The target is a PilZ domain-containing protein from Novosphingobium.

Target sequence: MLVKRAAGHEGNSWGAAPRGPVITATYRRGVLRAKVSVSELTCRSARIDSMDAVKPGMLVWITLPGLEARPATVDWTSGFTAGLSFEAPLHPAILDAILDGRIGSVH

Starting nanobody (both chains are numbered sequentially): DVQLVESGGGLVQAGGSLGLSCAASGTIFRINVMGWYRQAPGKQREMVATSTSRGVTNYADSAKGRFTISRDNAKNTVYLQMNSLKPEDTAVYYCNYQAPAEGGDVAEYWGQGTQVTVSS

Structure prediction before any mutation:
Amino acid sequence: MLVKRAAGHEGNSWGAAPRGPVITATYRRGVLRAKVSVSELTCRSARIDSMDAVKPGMLVWITLPGLEARPATVDWTSGFTAGLSFEAPLHPAILDAILDGRIGSVH
Amino acid sequence: DVQLVESGGGLVQAGGSLGLSCAASGTIFRINVMGWYRQAPGKQREMVATSTSRGVTNYADSAKGRFTISRDNAKNTVYLQMNSLKPEDTAVYYCNYQAPAEGGDVAEYWGQGTQVTVSS
Repeated sequence: MLVKRAAGHEGNSWGAAPRGPVITATYRRGVLRAKVSVSELTCRSARIDSMDAVKPGMLVWITLPGLEARPATVDWTSGFTAGLSFEAPLHPAILDAILDGRIGSVH
Repeated sequence: DVQLVESGGGLVQAGGSLGLSCAASGTIFRINVMGWYRQAPGKQREMVATSTSRGVTNYADSAKGRFTISRDNAKNTVYLQMNSLKPEDTAVYYCNYQAPAEGGDVAEYWGQGTQVTVSS
């Protein structure tokens, strides 16, 4: 069972620059396809910056470098920033490889 | 390829209930999202409810509290139970199947649609 966050976000990214590496990913919602900036990536979650207007509860697809597309749910939004929860968590070794730049291109 | 077979549409009076089903066959993906979308005359197609293969659900605001999506993964079938139907729920309802595709893309498949008409 995935615990859904209430309003607000631990580690707070409201109005502040994202912390840590920024990764470019492919994003899809319906017919819209775009590249988005992904930050604060964990096994279960990510922050994205995109031009797409999303609402909490919407389903999107994210393709991280070197991986197949994976579904995610929008947990919160703030302007053009959104927090996502992955439907299936990343394996920790895969996360480490992405963050270290060992899978695909980062930045 | 994925084929979708829908059933359950029809005419119902306001306040009534109706159940839809959609069975997927062909190349079935372990990671997939199935759902229901609807389109009323003169309007854009809109999401009604979706369910991931792991059972995570998402509902449009108009459906919350009245509609329930469920699925049977052994049968690759998704269901939409619609209660407390209103005339504004009148639309063609489409089954949708999404799965990972080559190149990090998403493959998307649609059913033919089934008419739901809610009379006042």

All structures and binding outcomes here are computed rather than measured.

## Variant 1: V33T/P100G

Binder V33, in CDR1, packs against target L59, W61 and P71, and binder P100, in CDR3, against target W61 and E68. With V33T/P100G, the binder is predicted to fall far short of the starting design. No reliable pose emerges. Threonine adds polarity to a hydrophobic contact and glycine removes a rigid ring, so either could be responsible.

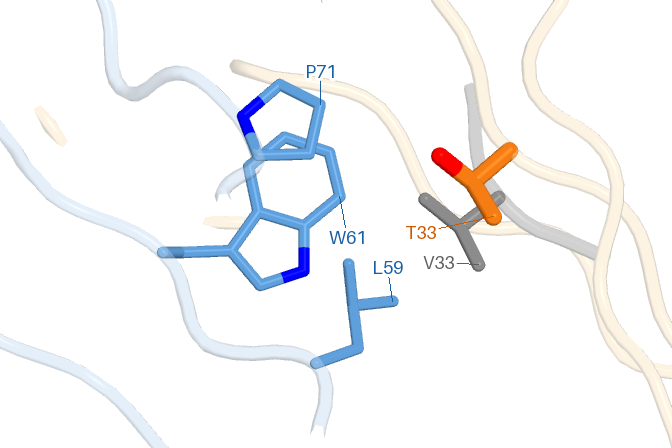
V33T beside target L59, W61 and P71, with the old side chain gray, the new one orange and target residues blue. Dashes in these pictures mark polar contacts in a single prediction; the text goes by what most predictions agree on, which may be fewer bonds.

## Variant 2: V106I

Binder V106, in CDR3, lies against target R28 and W61. V106I sends predicted binding sharply down from the starting design, which remains the working design. The complex cannot be modelled with confidence. Isoleucine is only a methylene larger, which suggests little spare room here.

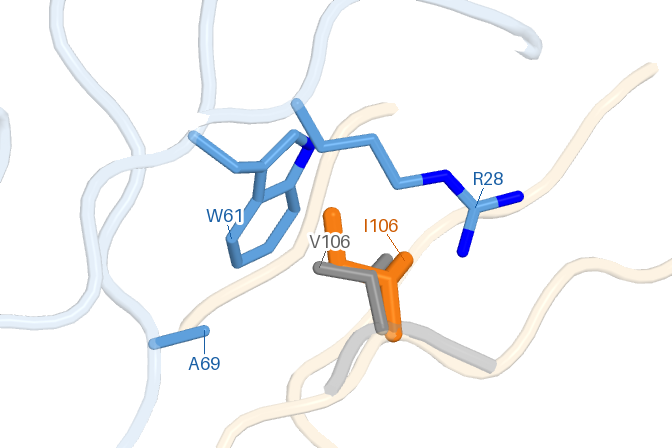
V106I with target R28, W61 and A69.

## Variant 3: D105Y

Binder D105, in CDR3, forms a salt bridge with target R33. According to the prediction, D105Y binds far worse than the working design, with no dependable pose. Losing the charge partner for the arginine is a likely cause, though tyrosine's bulk could add to it.

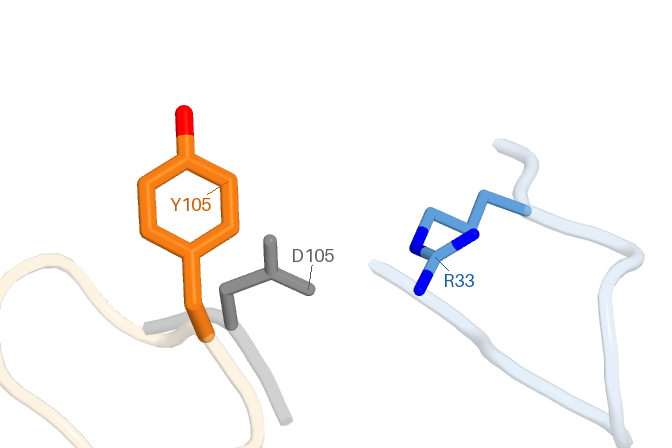
D105Y with target R33.

## Variant 4: V33L/D105E

Binder V33 sits on target L59, W61 and P71, while binder D105 pairs with target R33. The computed effect of V33L/D105E is unfavorable, and the binder's placement is uncertain. Both substitutions keep the chemistry but lengthen the side chain, so fit may matter at one or both sites.

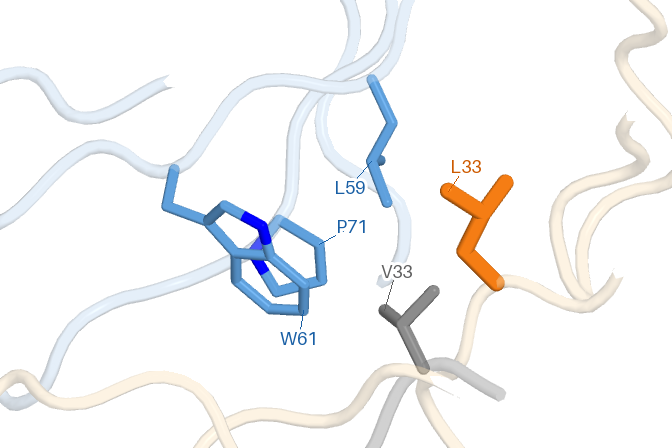
V33L with target L59, W61 and P71.

## Variant 5: T52V/R54K

In CDR2, binder T52 and R54 both pack against and hydrogen bond to target E87, R54 through a backbone bond, and R54 adds a salt bridge. The T52V/R54K complex is predicted to be much weaker than the working design's and has no trustworthy pose. Valine lacks the hydroxyl that bonds to the glutamate, a plausible cause, although the substitutions are not separated here.

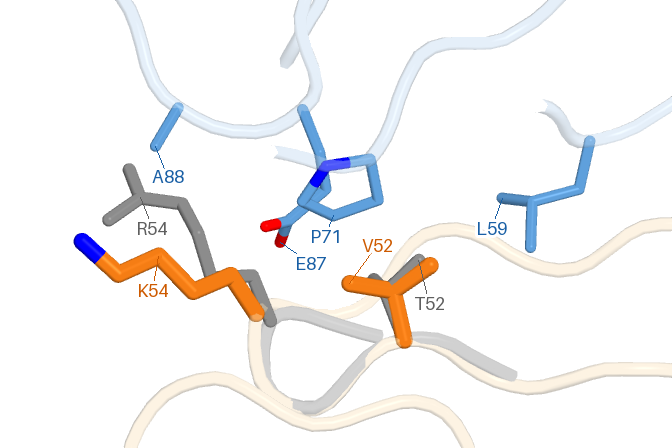
T52V/R54K laid onto the earlier design's pose, with target L59, P71, E87 and A88.

## Variant 6: D105V

Binder D105 supplies the negative charge opposite target R33. The D105V variant is expected to lose much of its affinity, and no convincing pose is found. A small neutral residue fares as poorly as tyrosine, which points to the missing carboxylate more than to bulk.

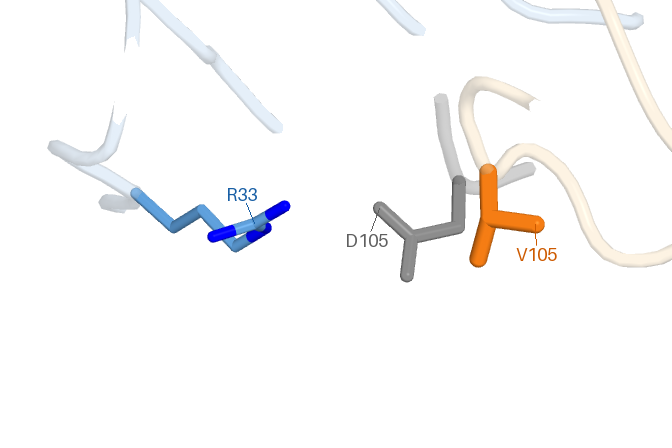
D105V with target R33.

## Variant 7: E108D

Binder E108, in CDR3, makes a salt bridge with target R28. Carrying E108D, the binder far outperforms the working design in predicted binding and replaces it. D108 makes the same bridge, so the contacts do not explain the gain. A shorter, less flexible side chain may hold the charge in place more easily.

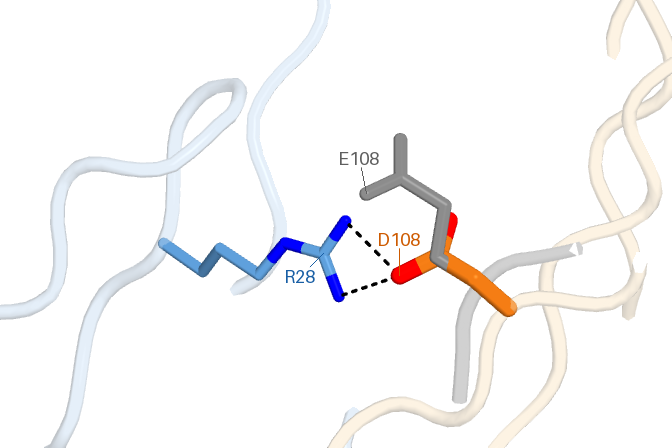
E108D with target R28.

## Variant 8: N58D

Binder N58, in CDR2, only grazes target G57, M58 and L59 in the working design. N58D leaves predicted binding flat and is not kept. D58 packs against target M58 and L59 and hydrogen bonds to the L59 backbone, and binder T52 also reaches L59. The cost of partly burying a charge may offset these contacts.

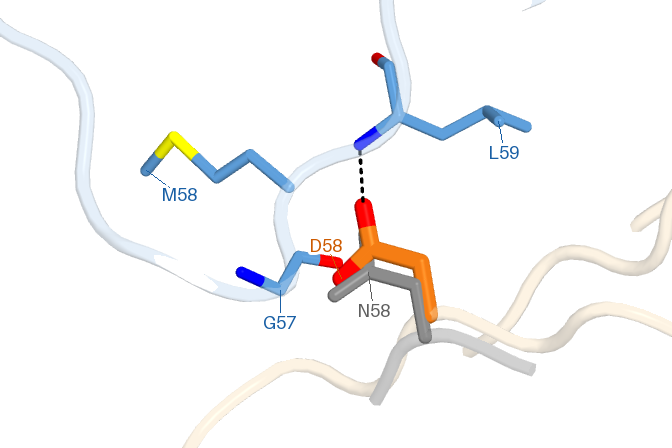
N58D with target G57, M58 and L59.

## Variant 9: T52S/N58D

Binder T52 packs against and hydrogen bonds to target E87, while binder N58 skims target G57, M58 and L59. The prediction has T52S/N58D binding better, and it becomes the working design.

S52 keeps the bond to E87 and packs on target L59, and D58 repeats its contacts with M58 and L59. Binder R54 loses a backbone hydrogen bond to E87, while binder D108 gains a salt bridge with target R33. Since N58D alone was neutral, serine appears to make the difference, alone or together with the aspartate, perhaps by letting CDR2 settle closer.

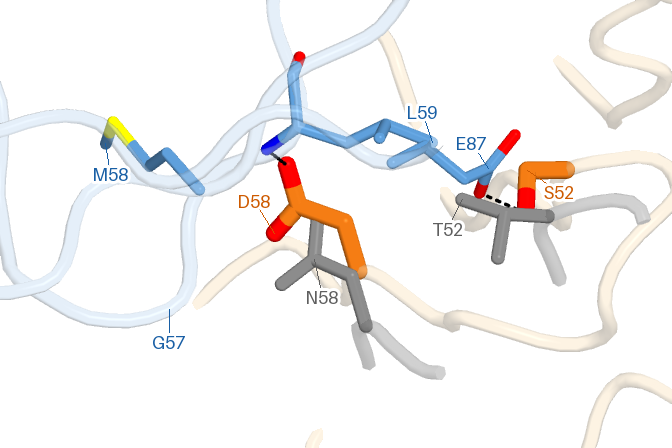
T52S/N58D with target G57, M58, L59 and E87.

## Variant 10: R54M

Binder R54 now rests against target E87 and hydrogen bonds to its backbone. The computed effect of R54M is neutral, and the working design stands. Methionine keeps the packing without the bond, suggesting that neither that bond nor the positive charge contributes much.

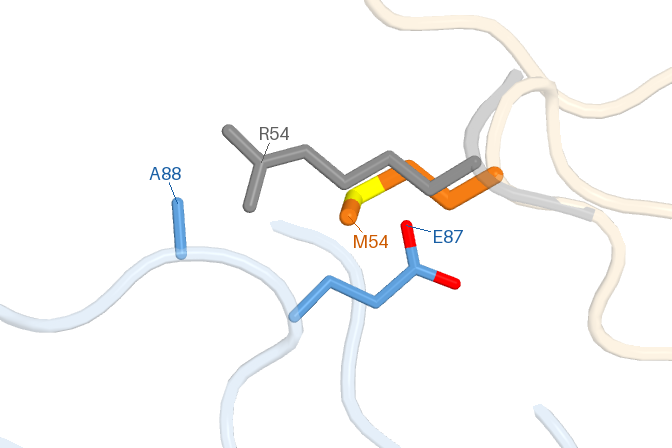
R54M with target E87 and A88.

## Variant 11: S52Y

Binder S52 touches target L59 and hydrogen bonds to target E87. The S52Y complex is modelled as far less tight than the working design's, with no settled pose. Tyrosine has a hydroxyl too, but its ring probably cannot fit and would carry that group past the glutamate.

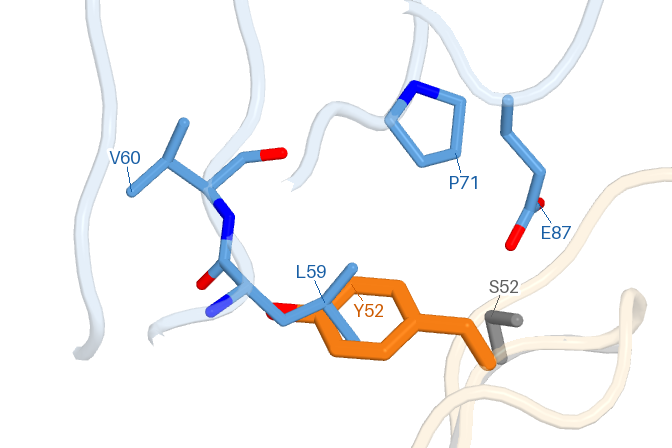
S52Y laid onto the earlier design's pose, with target L59, V60, P71 and E87.

## Variant 12: T50I

Binder T50, in CDR2, makes only glancing contact with target L59. The T50I variant is expected to gain affinity and becomes the working design. I50 packs against the leucine, and a larger, nonpolar side chain probably covers this hydrophobic strand residue better than threonine does.

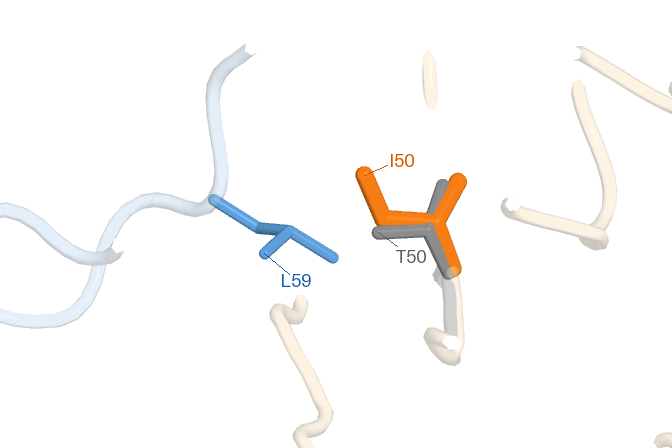
T50I with target L59.

## Variant 13: S52R/D58W

Binder S52 contacts target L59 and E87, and binder D58 packs on target M58 and L59 while bonding to the L59 backbone. With S52R/D58W, the binder is predicted to underperform the working design by a wide margin.

R52 packs on L59 and E87 and forms a salt bridge with the latter. W58 lies against target G57 and M58 without the backbone bond, and binder R54 loses its bond to the E87 backbone. One or both large residues probably displace CDR2, at a cost the salt bridge does not repay.

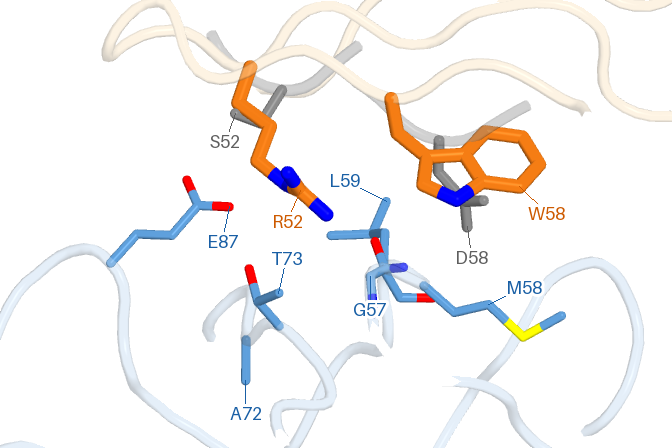
S52R/D58W with target G57, M58, L59, A72, T73 and E87.

## Variant 14: N32K/R54K

Binder N32, in CDR1, brushes target W61, and binder R54 packs on target E87 and A88 and bonds to the E87 backbone. N32K/R54K holds predicted binding level and is not adopted. K32 stays marginal and K54 keeps only the packing on E87. Tolerance of lysine here makes T52V the likelier cause of the drop in variant 5, although the background differs.

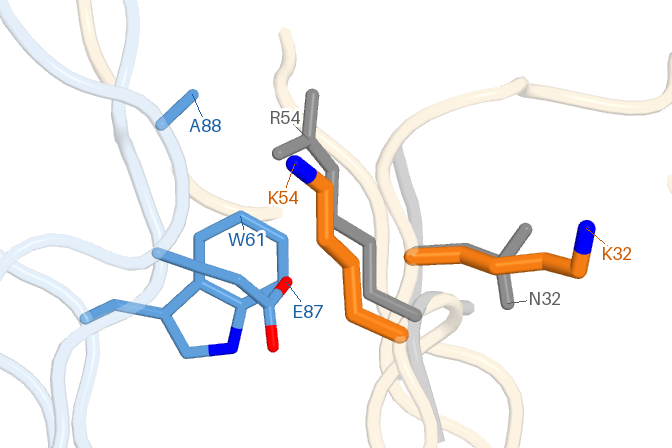
N32K/R54K with target W61, E87 and A88.

## Variant 15: V56T

Binder V56, in CDR2, lies at the fringe of target L59, T73 and E87. By the prediction, V56T binds no differently from the working design, which is retained. T56 packs on L59 and hydrogen bonds to E87, but binder S52 loses its L59 contact, so the changes may cancel.

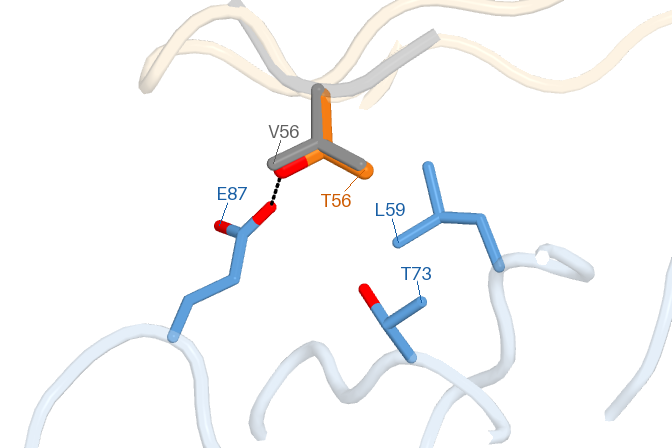
V56T with target L59, T73 and E87.

## Variant 16: S52T/D58N

Binder S52 bonds to target E87 and binder D58 to the target L59 backbone, and both pack on L59. S52T/D58N, which restores the starting residues, has a strongly unfavorable computed effect and no reliable pose. This agrees with variant 9, without separating the two positions. Threonine's extra methyl may be harder to accommodate with binder I50 present.

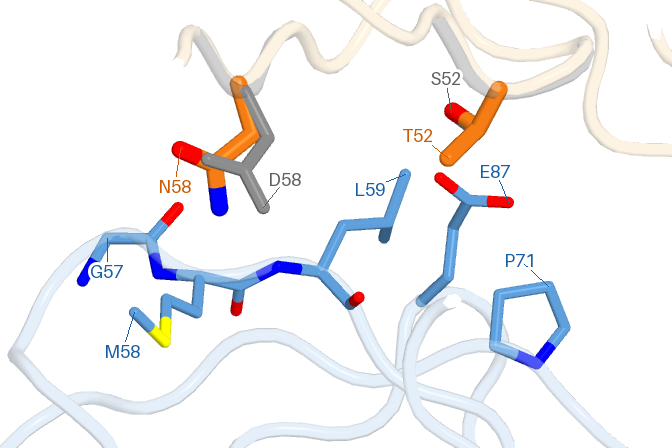
S52T/D58N laid onto the earlier design's pose, with target G57, M58, L59, P71 and E87.

## Variant 17: R54S

Binder R54 packs against target E87 and A88 and hydrogen bonds to the E87 backbone. The R54S complex is predicted to be about as tight as the working design's, so arginine stays. Serine gives up the packing but hydrogen bonds to E87. With methionine and lysine also tolerated, this position seems to demand little.

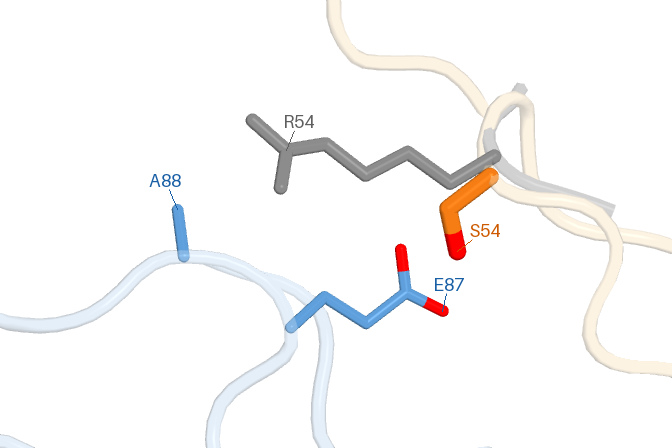
R54S with target E87 and A88.

## Final design and what the predictions favor

The best design is variant 12, carrying T50I/T52S/N58D/E108D. It has a confidently modelled interface and is predicted to bind far better than the starting nanobody.

Final sequence: DVQLVESGGGLVQAGGSLGLSCAASGTIFRINVMGWYRQAPGKQREMVAISSSRGVTDYADSAKGRFTISRDNAKNTVYLQMNSLKPEDTAVYYCNYQAPAEGGDVADYWGQGTQVTVSS

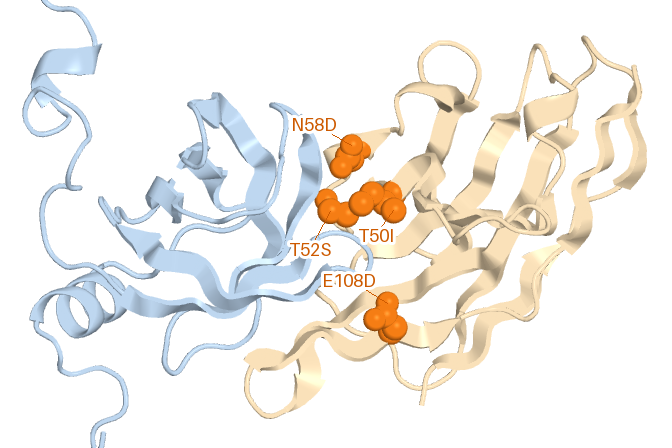
The whole final complex, with the target pale blue, the binder pale orange and side chains that differ from the start as orange spheres.

The predictions favor close-fitting nonpolar cover for target L59, W61 and P71. Binder I31, V33, P100 and V106 surround W61, Q98 hydrogen bonds to it, and I50 packs on L59. At the edges, binder G104 makes a backbone hydrogen bond with target T63, and in the framework binder Y37 touches target G30 and binder D61 pairs with target K55.

Target R28 and R33 are best met by short acidic side chains, with aspartate at binder 105 and 108. In CDR2, the favored pairing is a small hydroxyl at 52, serine bonding to target E87, with aspartate at 58 bonding to the target L59 backbone. Binder 54 accepts varied side chains, and 32 and 56 each tolerate the one change tried.

The predictions argue against removing the charge at binder 105, putting bulk at 52 or enlarging V106. Changes to V33 and P100 also call for caution, though they were tried only in pairs. Added size helps at 50, where the starting residue barely reaches a hydrophobic partner, but an extra hydrogen bond or salt bridge does not by itself ensure better predicted binding.